The binder, an antibody Fv, covers a largely helical surface of a SpoIIAA-like protein from Actinomycetes, where hydrophobic side chains lie between charged, polar ones.

Target: MLATLPDAPANVLAFRAVGSVHADDYRTVLDPAIDRVIADGGTVNLALVFGDDFDGYSFGALWQDARLESKPATSWGRIALITDHTAVAEIIHAIAFLFPCELQIFRTSAKDKAMTWASRAPERPTRTDAAP

Starting design: VH: EVQLQQSGPELVQPGASVKISCKTSGYTSRRYIIHWVKQSHGKSLEWIGGIIAVIGFTSYKQSFKDKATLTVDKSSSTAYMELNSLTSEDSAVYYCATNNLDYWGQGTLVTVSA VL: DILLTQSPAILSVSPGERVSFSCRASQSVRSELHWFQQRINGSPRLLIEYASTLQSGIPSRFSGSGSGTDFTLTINSVESEDIADYYCQQDGGKVLTFGSGTKLEIK

The predicted pose of the binder on its target:
Amino acid sequence: MLATLPDAPANVLAFRAVGSVHADDYRTVLDPAIDRVIADGGTVNLALVFGDDFDGYSFGALWQDARLESKPATSWGRIALITDHTAVAEIIHAIAFLFPCELQIFRTSAKDKAMTWASRAPERPTRTDAAP
Amino acid sequence: EVQLQQSGPELVQPGASVKISCKTSGYTSRRYIIHWVKQSHGKSLEWIGGIIAVIGFTSYKQSFKDKATLTVDKSSSTAYMELNSLTSEDSAVYYCATNNLDYWGQGTLVTVSA
Amino acid sequence: DILLTQSPAILSVSPGERVSFSCRASQSVRSELHWFQQRINGSPRLLIEYASTLQSGIPSRFSGSGSGTDFTLTINSVESEDIADYYCQQDGGKVLTFGSGTKLEIK
């Protein structure tokens, strides 16, 4: 499931992946939250944490019916992926083309840095696979 | 409008291989997935595997990992499934379908002769 | 793998009757259960996604309900064009699975 993280910056949608993540988590949690930010005229900044309590994706989540590509490309800010799982990082890189925005992967030890980075306006950053 | 056109019927000998094609048209998104589904005569549908067209990432049902190979040719918008080491149990109609199985090809009959 | 059990194997009804198709999952798929129609010599056709969401172009006489492990497809008033096999399908597990199907016959 996708659980809302407390104490995220006010302009960052922050979630933790807990147990199995399903297509329904995208449909009922993530997608409506994104739509609300867009409807309010805001920039969508997203932080996703894949920690020790993450057990993987359902098959449906991989073939998503989430309407992420239907969102205006200009509405996207930054996406921070916070994980120590190499398999998660590889899967996310494989689907990154769905996100027409800046995406960066952080280790779980750098969670606060990731939240700060995601809260800032997009720049032309150097391409990185893992943030120092 | 999305359409999937599959290659025609195949009659093959046991032990041979066959390669089925699935040409897609009408796509507006690069994030489509092609699934392959088996239906033996008078039996239920069985998912074989899927491929994310733009990157070639594949996933297979365990029982088909050694039987089927999924590929895509991006330049022709054509997905392929190769079935190897055919037996009579592989005689079936094979479908391709997109994404959440929302669009389906017409099916390809494979008959493995005795 | 998540097993989907459909019952009954055959439904035989008169035109205009209400009919319901049952699908039970061996473990929870939440709402990640979908319904398909397959007419004789036809390809499967998606009717309902996520238990209850009717696909575009599907007649409103079709509806779906349920969550977790117990799901129902309903046709309010059966028409002759509804003669087909009906399958449930889940993608809430690690792989896709289909039910064994229920055949709809019209008297």
């Amino acid at each position: 499931m996708l659980a809302t993280l407390p104490d995220a910056p006010a302009n960052v949608l922050a979630f933790r992946a807990v147990g199995s993540v399903h297509a329904d988590d995208y449909r009922t949690v993530l997608d409506p939250a994104i739509d609300r930010v867009i409807a309010d005229g805001g920039t969508v900044n997203l932080a996703l944490v894949f920690g020790d309590d993450f057990d993987g994706y359902s098959f449906g989540a991989l073939w998503q019916d989430a309407r992420l590509e239907s969102k205006p490309a200009t509405s996207w800010g930054r996406i921070a992926l916070i994980t120590d799982h190499t398999a998660v990082a590889e899967i996310i890189h494989a689907i990154a083309f769905l996100f027409p925005c800046e995406l960066q992967i952080f280790r779980t030890s750098a969670k606060d840095k990731a939240m700060t980075w995601a809260s800032r306006a997009p720049e032309r950053p150097t391409r990185t696979d893992a943030a120092p | 409008e999305v359409q999937l056109q599959q290659s025609g019927p195949e009659l093959v000998q046991p032990g041979a291989s066959v390669k089925i094609s699935c040409k897609t048209s009408g796509y507006t998104s690069r994030r489509y997935i092609i699934h392959w589904v088996k239906q033996s005569h008078g039996k239920s549908l069985e998912w074989i595997g899927g491929i994310i067209a733009v990157i070639g990432f594949t996933s297979y049902k365990q029982s088909f990992k050694d039987k089927a190979t999924l590929t895509v040719d991006k330049s022709s918008s054509t997905a392929y499934m190769e079935l190897n080491s055919l037996t009579s149990e592989d005689s079936a109609v094979y479908y391709c379908a997109t994404n959440n199985l929302d669009y389906w090809g017409q099916g390809t009959l494979v008959t493995v002769s005795a | 793998d998540i097993l989907l059990t459909q019952s009954p194997a055959i439904l035989s009804v008169s035109p205009g009757e209400r009919v319901s198709f049952s699908c039970r999952a061996s473990q929870s798929v939440r709402s990640e259960l979908h319904w398909f129609q397959q007419r004789i010599n036809g390809s499967p056709r998606l009717l309902i996604e996520y238990a209850s969401t009717l696909q575009s172009g599907i007649p409103s006489r079709f509806s779906g309900s349920g969550s977790g492990t117990d799901f129902t497809l309903t046709i309010n008033s059966v028409e002759s064009e509804d003669i087909a096999d009906y399958y449930c399908q889940q993608d809430g597990g690690k792989v896709l699975t289909f039910g064994s199907g229920t055949k709809l016959e019209i008297k």

Structures and binding effects alike are computed, so however plausible, they remain predictions. Numbering is sequential along each chain. Binder residues are marked heavy or light; all others are the target's.

## Step 1: light E32H

Light Glu32, in CDR-L1, hydrogen-bonds to His22, Ser58 and the backbone of Ala23. What is E32H likely to do to binding?

Prediction: Likely diminish it. No reliable pose emerges, but histidine probably cannot reproduce the carboxylate's hydrogen bonds.

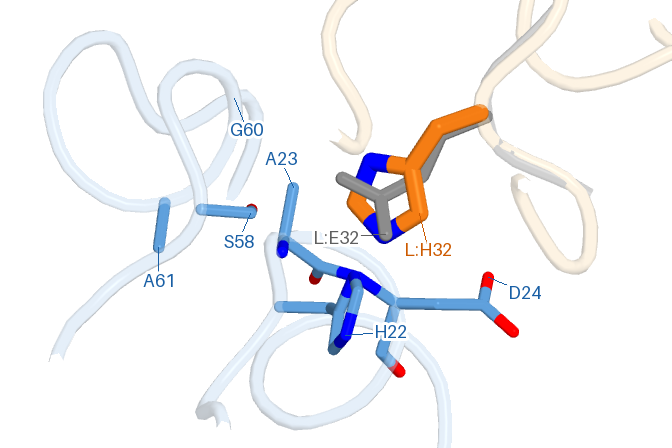
Light E32H on the earlier pose near His22, Ala23 and Ser58, with the old side chain gray, the new orange and the target blue. The close-ups each come from a single predicted structure, whose polar contacts are dashed; the text goes by what most predictions agree on, which may be fewer bonds.

## Step 2: light E32P

The same glutamate also packs against Ala23. Is binding increased, decreased or unchanged by E32P?

Prediction: Decreased. The pose is again uncertain. Proline's side chain cannot hydrogen-bond, so both failed replacements suggest that glutamate's polar tip matters.

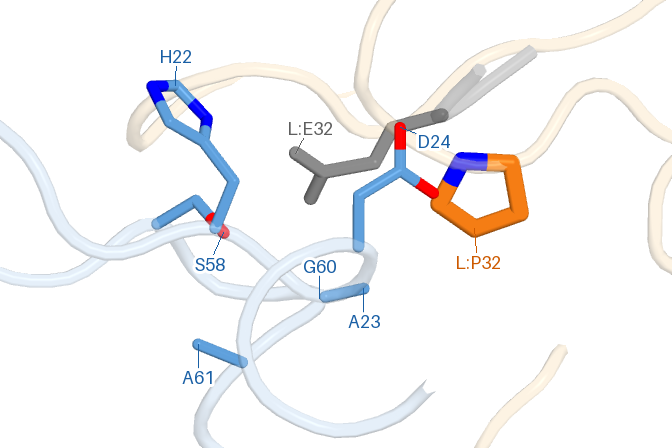
Light E32P near His22, Ala23 and Ser58.

## Step 3: heavy I51Q

Heavy Ile51, in CDR-H2, has no lasting target contact. Is I51Q predicted to be the better binder?

Prediction: No, comparable. Glutamine makes no steady contact either, which may explain the indifference, although light Asp91 gains a backbone hydrogen bond to Phe59.

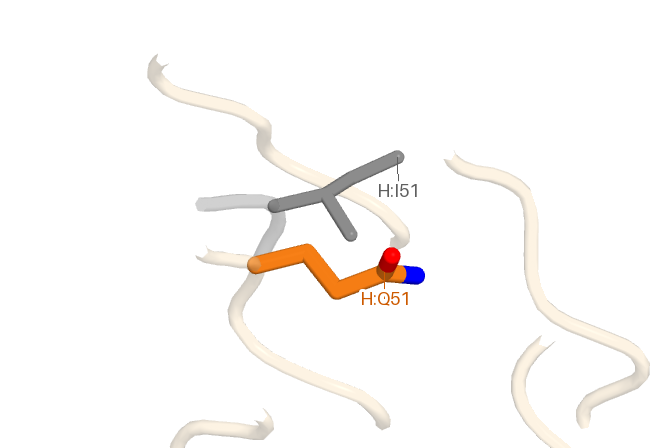
Heavy I51Q, with no target residue close enough to draw.

## Step 4: heavy S29A + light D91S+K94F+L96I

Heavy Ser29 hydrogen-bonds to Glu69. In CDR-L3, light Asp91 contacts Phe59 and Gly60, light Lys94 bonds to Asp55's backbone, and light Leu96 touches Phe59. Would these mutations improve the binder?

Prediction: Probably not; it looks unchanged. Without a dependable pose, contacts cannot explain why.

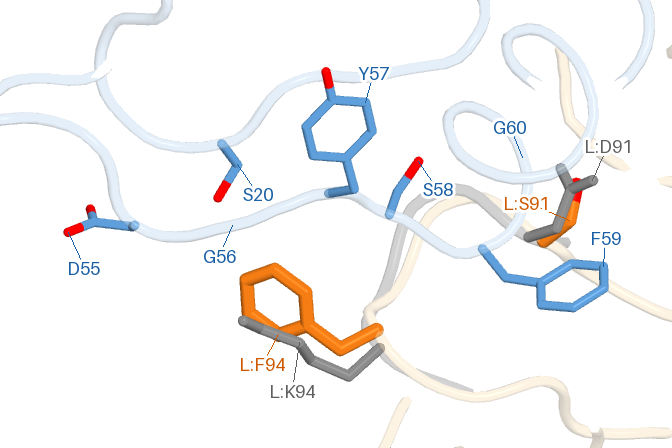
Light K94F and D91S near Asp55, Phe59 and Gly60.

## Step 5: heavy R31L+I55V + light S31D+K94P

Heavy Arg31 forms a salt bridge with Glu69 and touches Leu98, while heavy Ile55 meets Ala94. Light Ser31 hydrogen-bonds to Asp24, and light Lys94 to Asp55's backbone. What is this set likely to do to binding?

Prediction: Likely nothing, despite removing a bridging arginine. The pose is too uncertain to interpret.

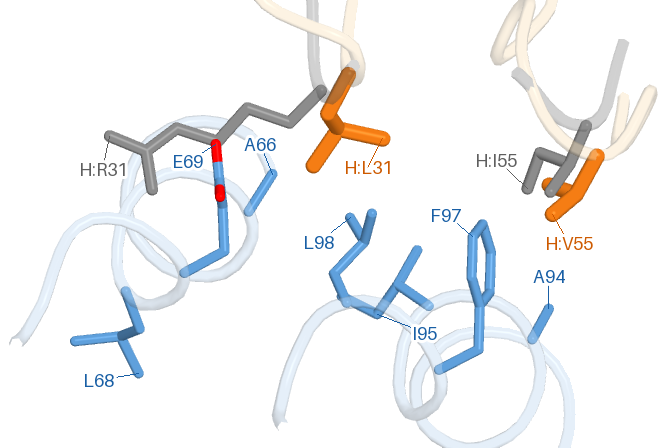
Heavy R31L and I55V near Glu69, Ala94 and Leu98.

## Step 6: heavy I52Y

Heavy Ile52, in CDR-H2, makes no steady target contact. Is binding increased, decreased or unchanged by I52Y?

Prediction: Greatly increased, giving a new running best. Tyrosine reaches Leu62 and Ile95, plausibly filling a hydrophobic gap. Heavy Ile33 gains Leu62, heavy Ile55 gains Ile91, and heavy Arg31 switches its salt bridge from Glu69 to Asp65, though light-chain contacts with His22 and Phe59 are lost.

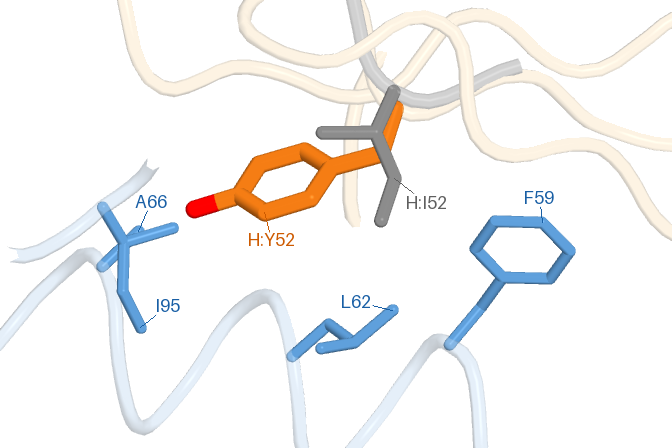
Heavy I52Y near Leu62 and Ile95, with the old binder laid onto the new pose.

## Step 7: heavy R30L

Heavy Arg30, in CDR-H1, rests against Pro132, the target's last residue. Is R30L predicted to bind better?

Prediction: No, much worse. No trustworthy pose results, and one terminal contact hardly explains so large a drop.

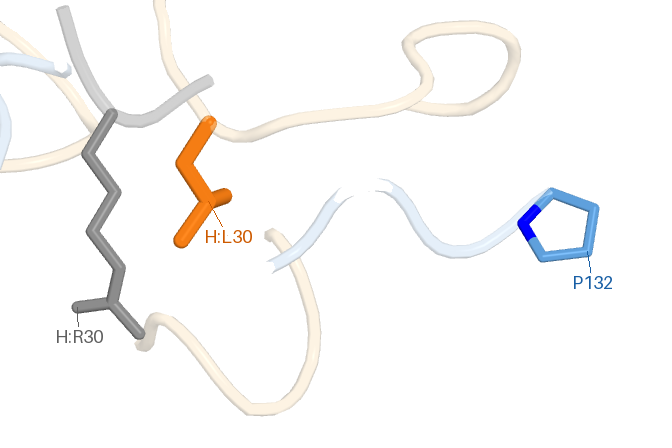
Heavy R30L near Pro132.

## Step 8: light T53V

Light Thr53, in CDR-L2, only grazes Arg27. Would T53V make the binder better?

Prediction: Probably not; it looks far worse. Valine still grazes Arg27, but light Ser31 loses its backbone bond to Asp24, and heavy-chain packing on Ala94 and Ile95 disappears. Threonine's hydroxyl may support the interface indirectly.

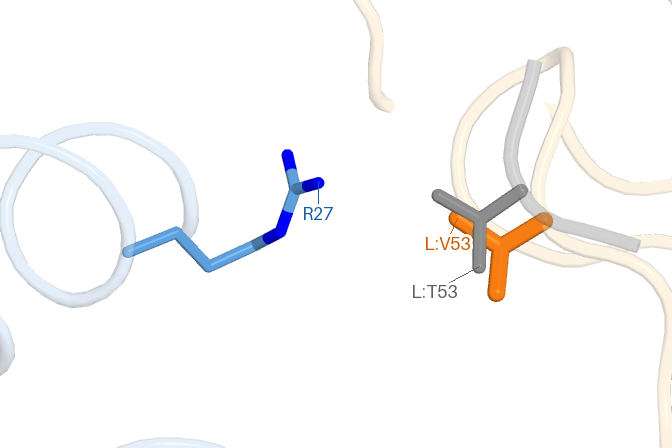
Light T53V beside Arg27.

## Step 9: heavy R30K+Y52F+N100T + light S31G

Heavy Arg30 touches Pro132, heavy Tyr52 meets Leu62 and Ile95, and heavy Asn100 lies against Trp63. Light Ser31 bonds to Asp24 through backbone and side chain. What are these mutations likely to do to binding?

Prediction: Likely diminish it sharply. The pose shifts, the new heavy side chains merely brush the target, and light Gly31 keeps only the backbone bond. Looser packing may be responsible, but no mutation can be singled out.

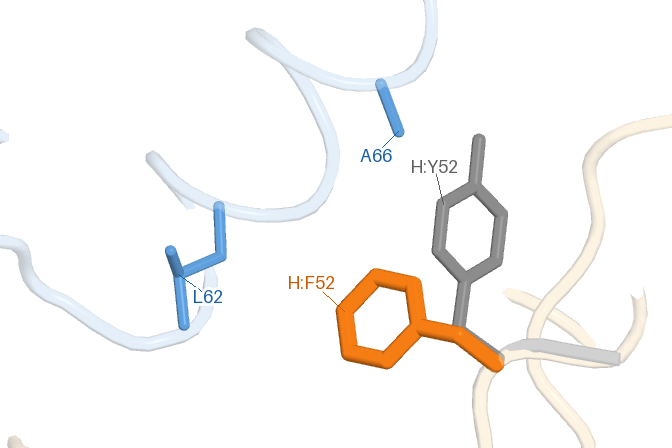
Heavy Y52F near Leu62 and Ala66, with the old binder laid onto the new pose.

## Step 10: heavy S59G + light E32Q+Y50V+G92I

Heavy Ser59 touches Phe59. Light Glu32 contacts His22, Ala23 and Asp24; light Tyr50 covers Ala23 and Arg27 and hydrogen-bonds to Gln64; light Gly92 skims His22. Is binding increased, decreased or unchanged?

Prediction: Greatly decreased, with no reliable pose. Valine lacks tyrosine's reach and hydroxyl, one possible cause among several.

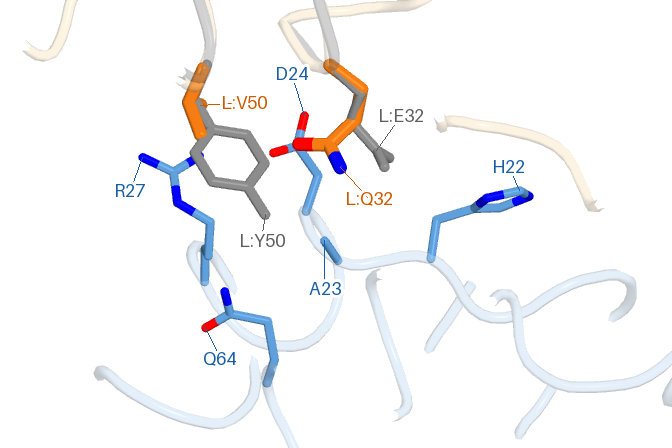
Light E32Q and Y50V on the earlier pose near Ala23, Arg27 and Gln64.

## Step 11: light G92Y

Light Gly92, in CDR-L3, has only that glancing contact with His22. Is G92Y predicted to be the better binder?

Prediction: Yes, and it becomes the running best. Tyrosine packs against His22, with backbone and side-chain hydrogen bonds, and light Arg30 gains Asp24. These additions apparently outweigh heavy Tyr52 losing Ile95.

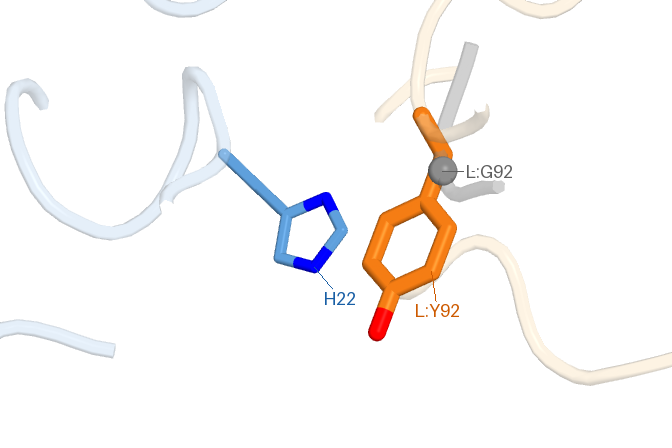
Light G92Y beside His22.

## Step 12: heavy R31W+G50L+I55M + light Y50E

Heavy Arg31 pairs with Asp65 and Glu69, heavy Gly50 brushes Phe59, and heavy Ile55 touches Ile95. Light Tyr50 contacts Ala23, Arg27 and Gln64. Would these mutations improve the binder?

Prediction: Probably not; it looks much worse. The pose is unresolved. Lost salt bridges, lost aromatic packing or crowding near Phe59 could each contribute.

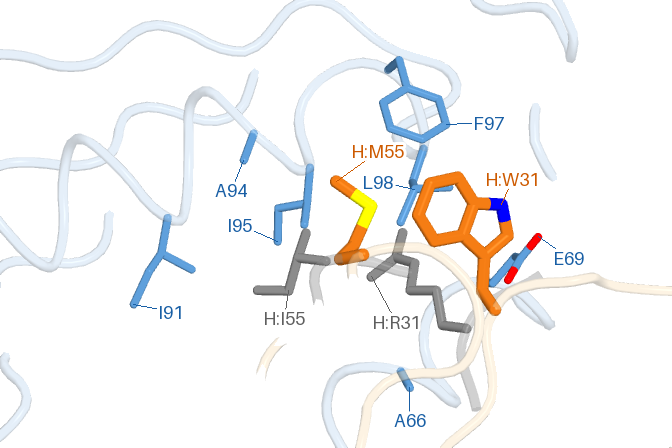
Heavy R31W and I55M on the earlier pose near Glu69, Ile95 and Leu98.

## Step 13: heavy Y32L+I55L+G56D+F57Y

Heavy Tyr32 and Gly56 lack steady target contacts. Heavy Ile55 touches Ile95, and heavy Phe57 covers Phe59 and Leu62. What is this combination likely to do to binding?

Prediction: Likely enhance it, so all four join the running best. Heavy Leu55 spans Ile91 and Ile95, heavy Tyr57 keeps both ring contacts, and the other two remain uninvolved. Light Arg30 gains a salt bridge to Asp24. Broader hydrophobic packing may help, though the credit cannot be divided.

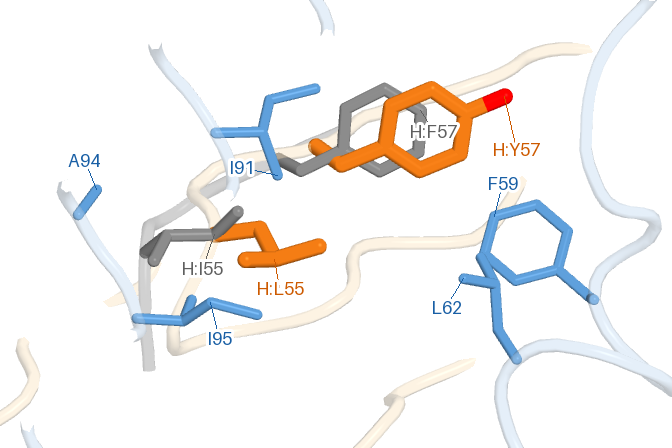
Heavy I55L and F57Y near Phe59, Leu62, Ile91 and Ile95.

## Step 14: heavy I33V

Heavy Ile33, in CDR-H1, nestles against Phe59, Leu62 and Trp63. Is binding increased, decreased or unchanged by I33V?

Prediction: Greatly decreased. Valine retains only Phe59. One carbon shorter, it probably leaves a gap in the hydrophobic cluster.

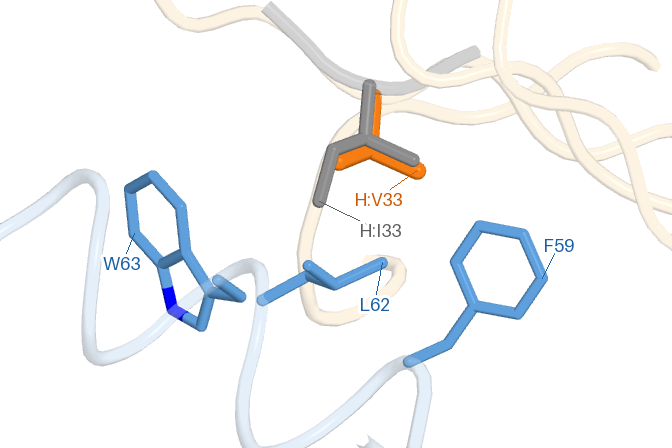
Heavy I33V near Phe59, Leu62 and Trp63.

## Step 15: heavy S29I+Y52L+L55I+Y57F

Heavy Ser29 bonds to Glu69, heavy Tyr52 touches Leu62, heavy Leu55 spans Ile91 and Ile95, and heavy Tyr57 covers Phe59 and Leu62. Is this variant predicted to bind better?

Prediction: No, far worse. Heavy Ile55 holds only Ile91, and the other three lose steady contact. The combined loss of packing and a hydrogen bond is the likely cause.

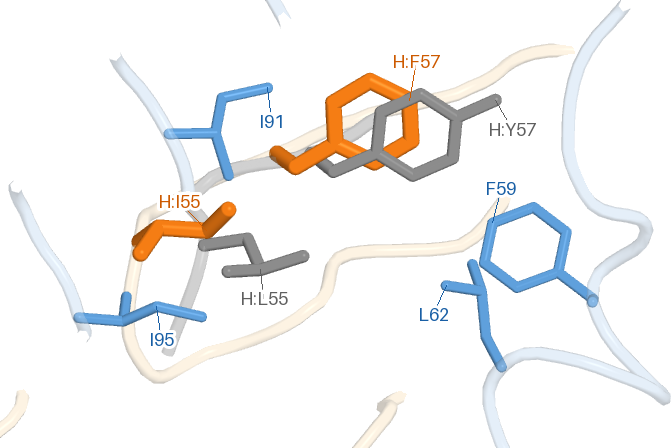
Heavy L55I and Y57F near Phe59, Leu62, Ile91 and Ile95.

## Step 16: heavy Y52W

Heavy Tyr52 sits against Leu62. Would Y52W make the binder better?

Prediction: Probably not; it looks much worse. Tryptophan reaches Ala66, Ala94, Ile95 and Phe97 but leaves Leu62. Heavy Ile33 loses Phe59 and Leu62, and heavy Ser29 loses Glu69. Despite new light-chain backbone bonds, the bulkier ring seems to disrupt the central packing.

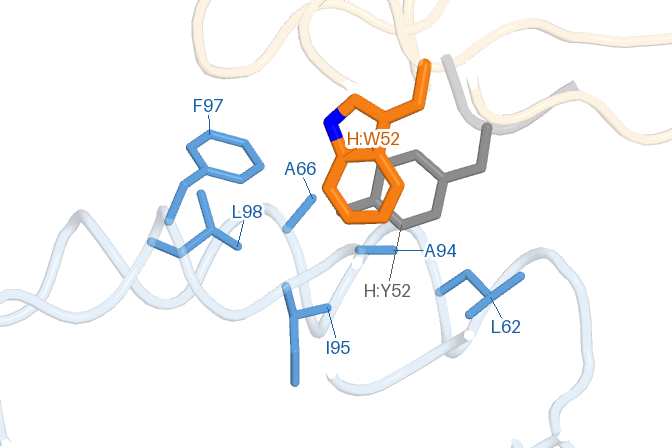
Heavy Y52W near Leu62, Ala66, Ala94, Ile95 and Phe97.

## What the predictions favor

The overall best comes from step 13 and carries heavy Y32L+I52Y+I55L+G56D+F57Y and light G92Y. It has a confidently modelled interface and is predicted to bind far better than the start.

Final design: VH: EVQLQQSGPELVQPGASVKISCKTSGYTSRRLIIHWVKQSHGKSLEWIGGIYAVLDYTSYKQSFKDKATLTVDKSSSTAYMELNSLTSEDSAVYYCATNNLDYWGQGTLVTVSA VL: DILLTQSPAILSVSPGERVSFSCRASQSVRSELHWFQQRINGSPRLLIEYASTLQSGIPSRFSGSGSGTDFTLTINSVESEDIADYYCQQDYGKVLTFGSGTKLEIK

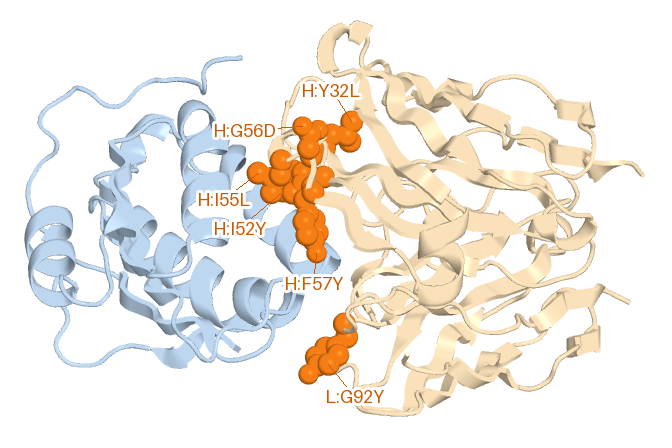
The final complex, with the target pale blue, the binder pale orange and side chains differing from the start as orange spheres.

The predictions favor close packing on Phe59, Leu62 and Trp63, supplied by heavy Ile33, Tyr52 and Tyr57, with heavy Leu55 extending to Ile91 and Ile95. On the polar side, they favor light Tyr92 against His22 and light Glu32 bonding to Ala23's backbone. Light Arg30 pairs with Asp24 and Asp25, light Tyr50 covers Arg27, and heavy Arg31 meets Glu69, although these residues are never tested alone.

They disfavor shortening heavy Ile33, enlarging heavy Tyr52 to tryptophan, and replacing light Glu32 with histidine or proline. Even lightly engaged positions need care: leucine for heavy Arg30 and valine for light Thr53 both sharply weaken predicted binding.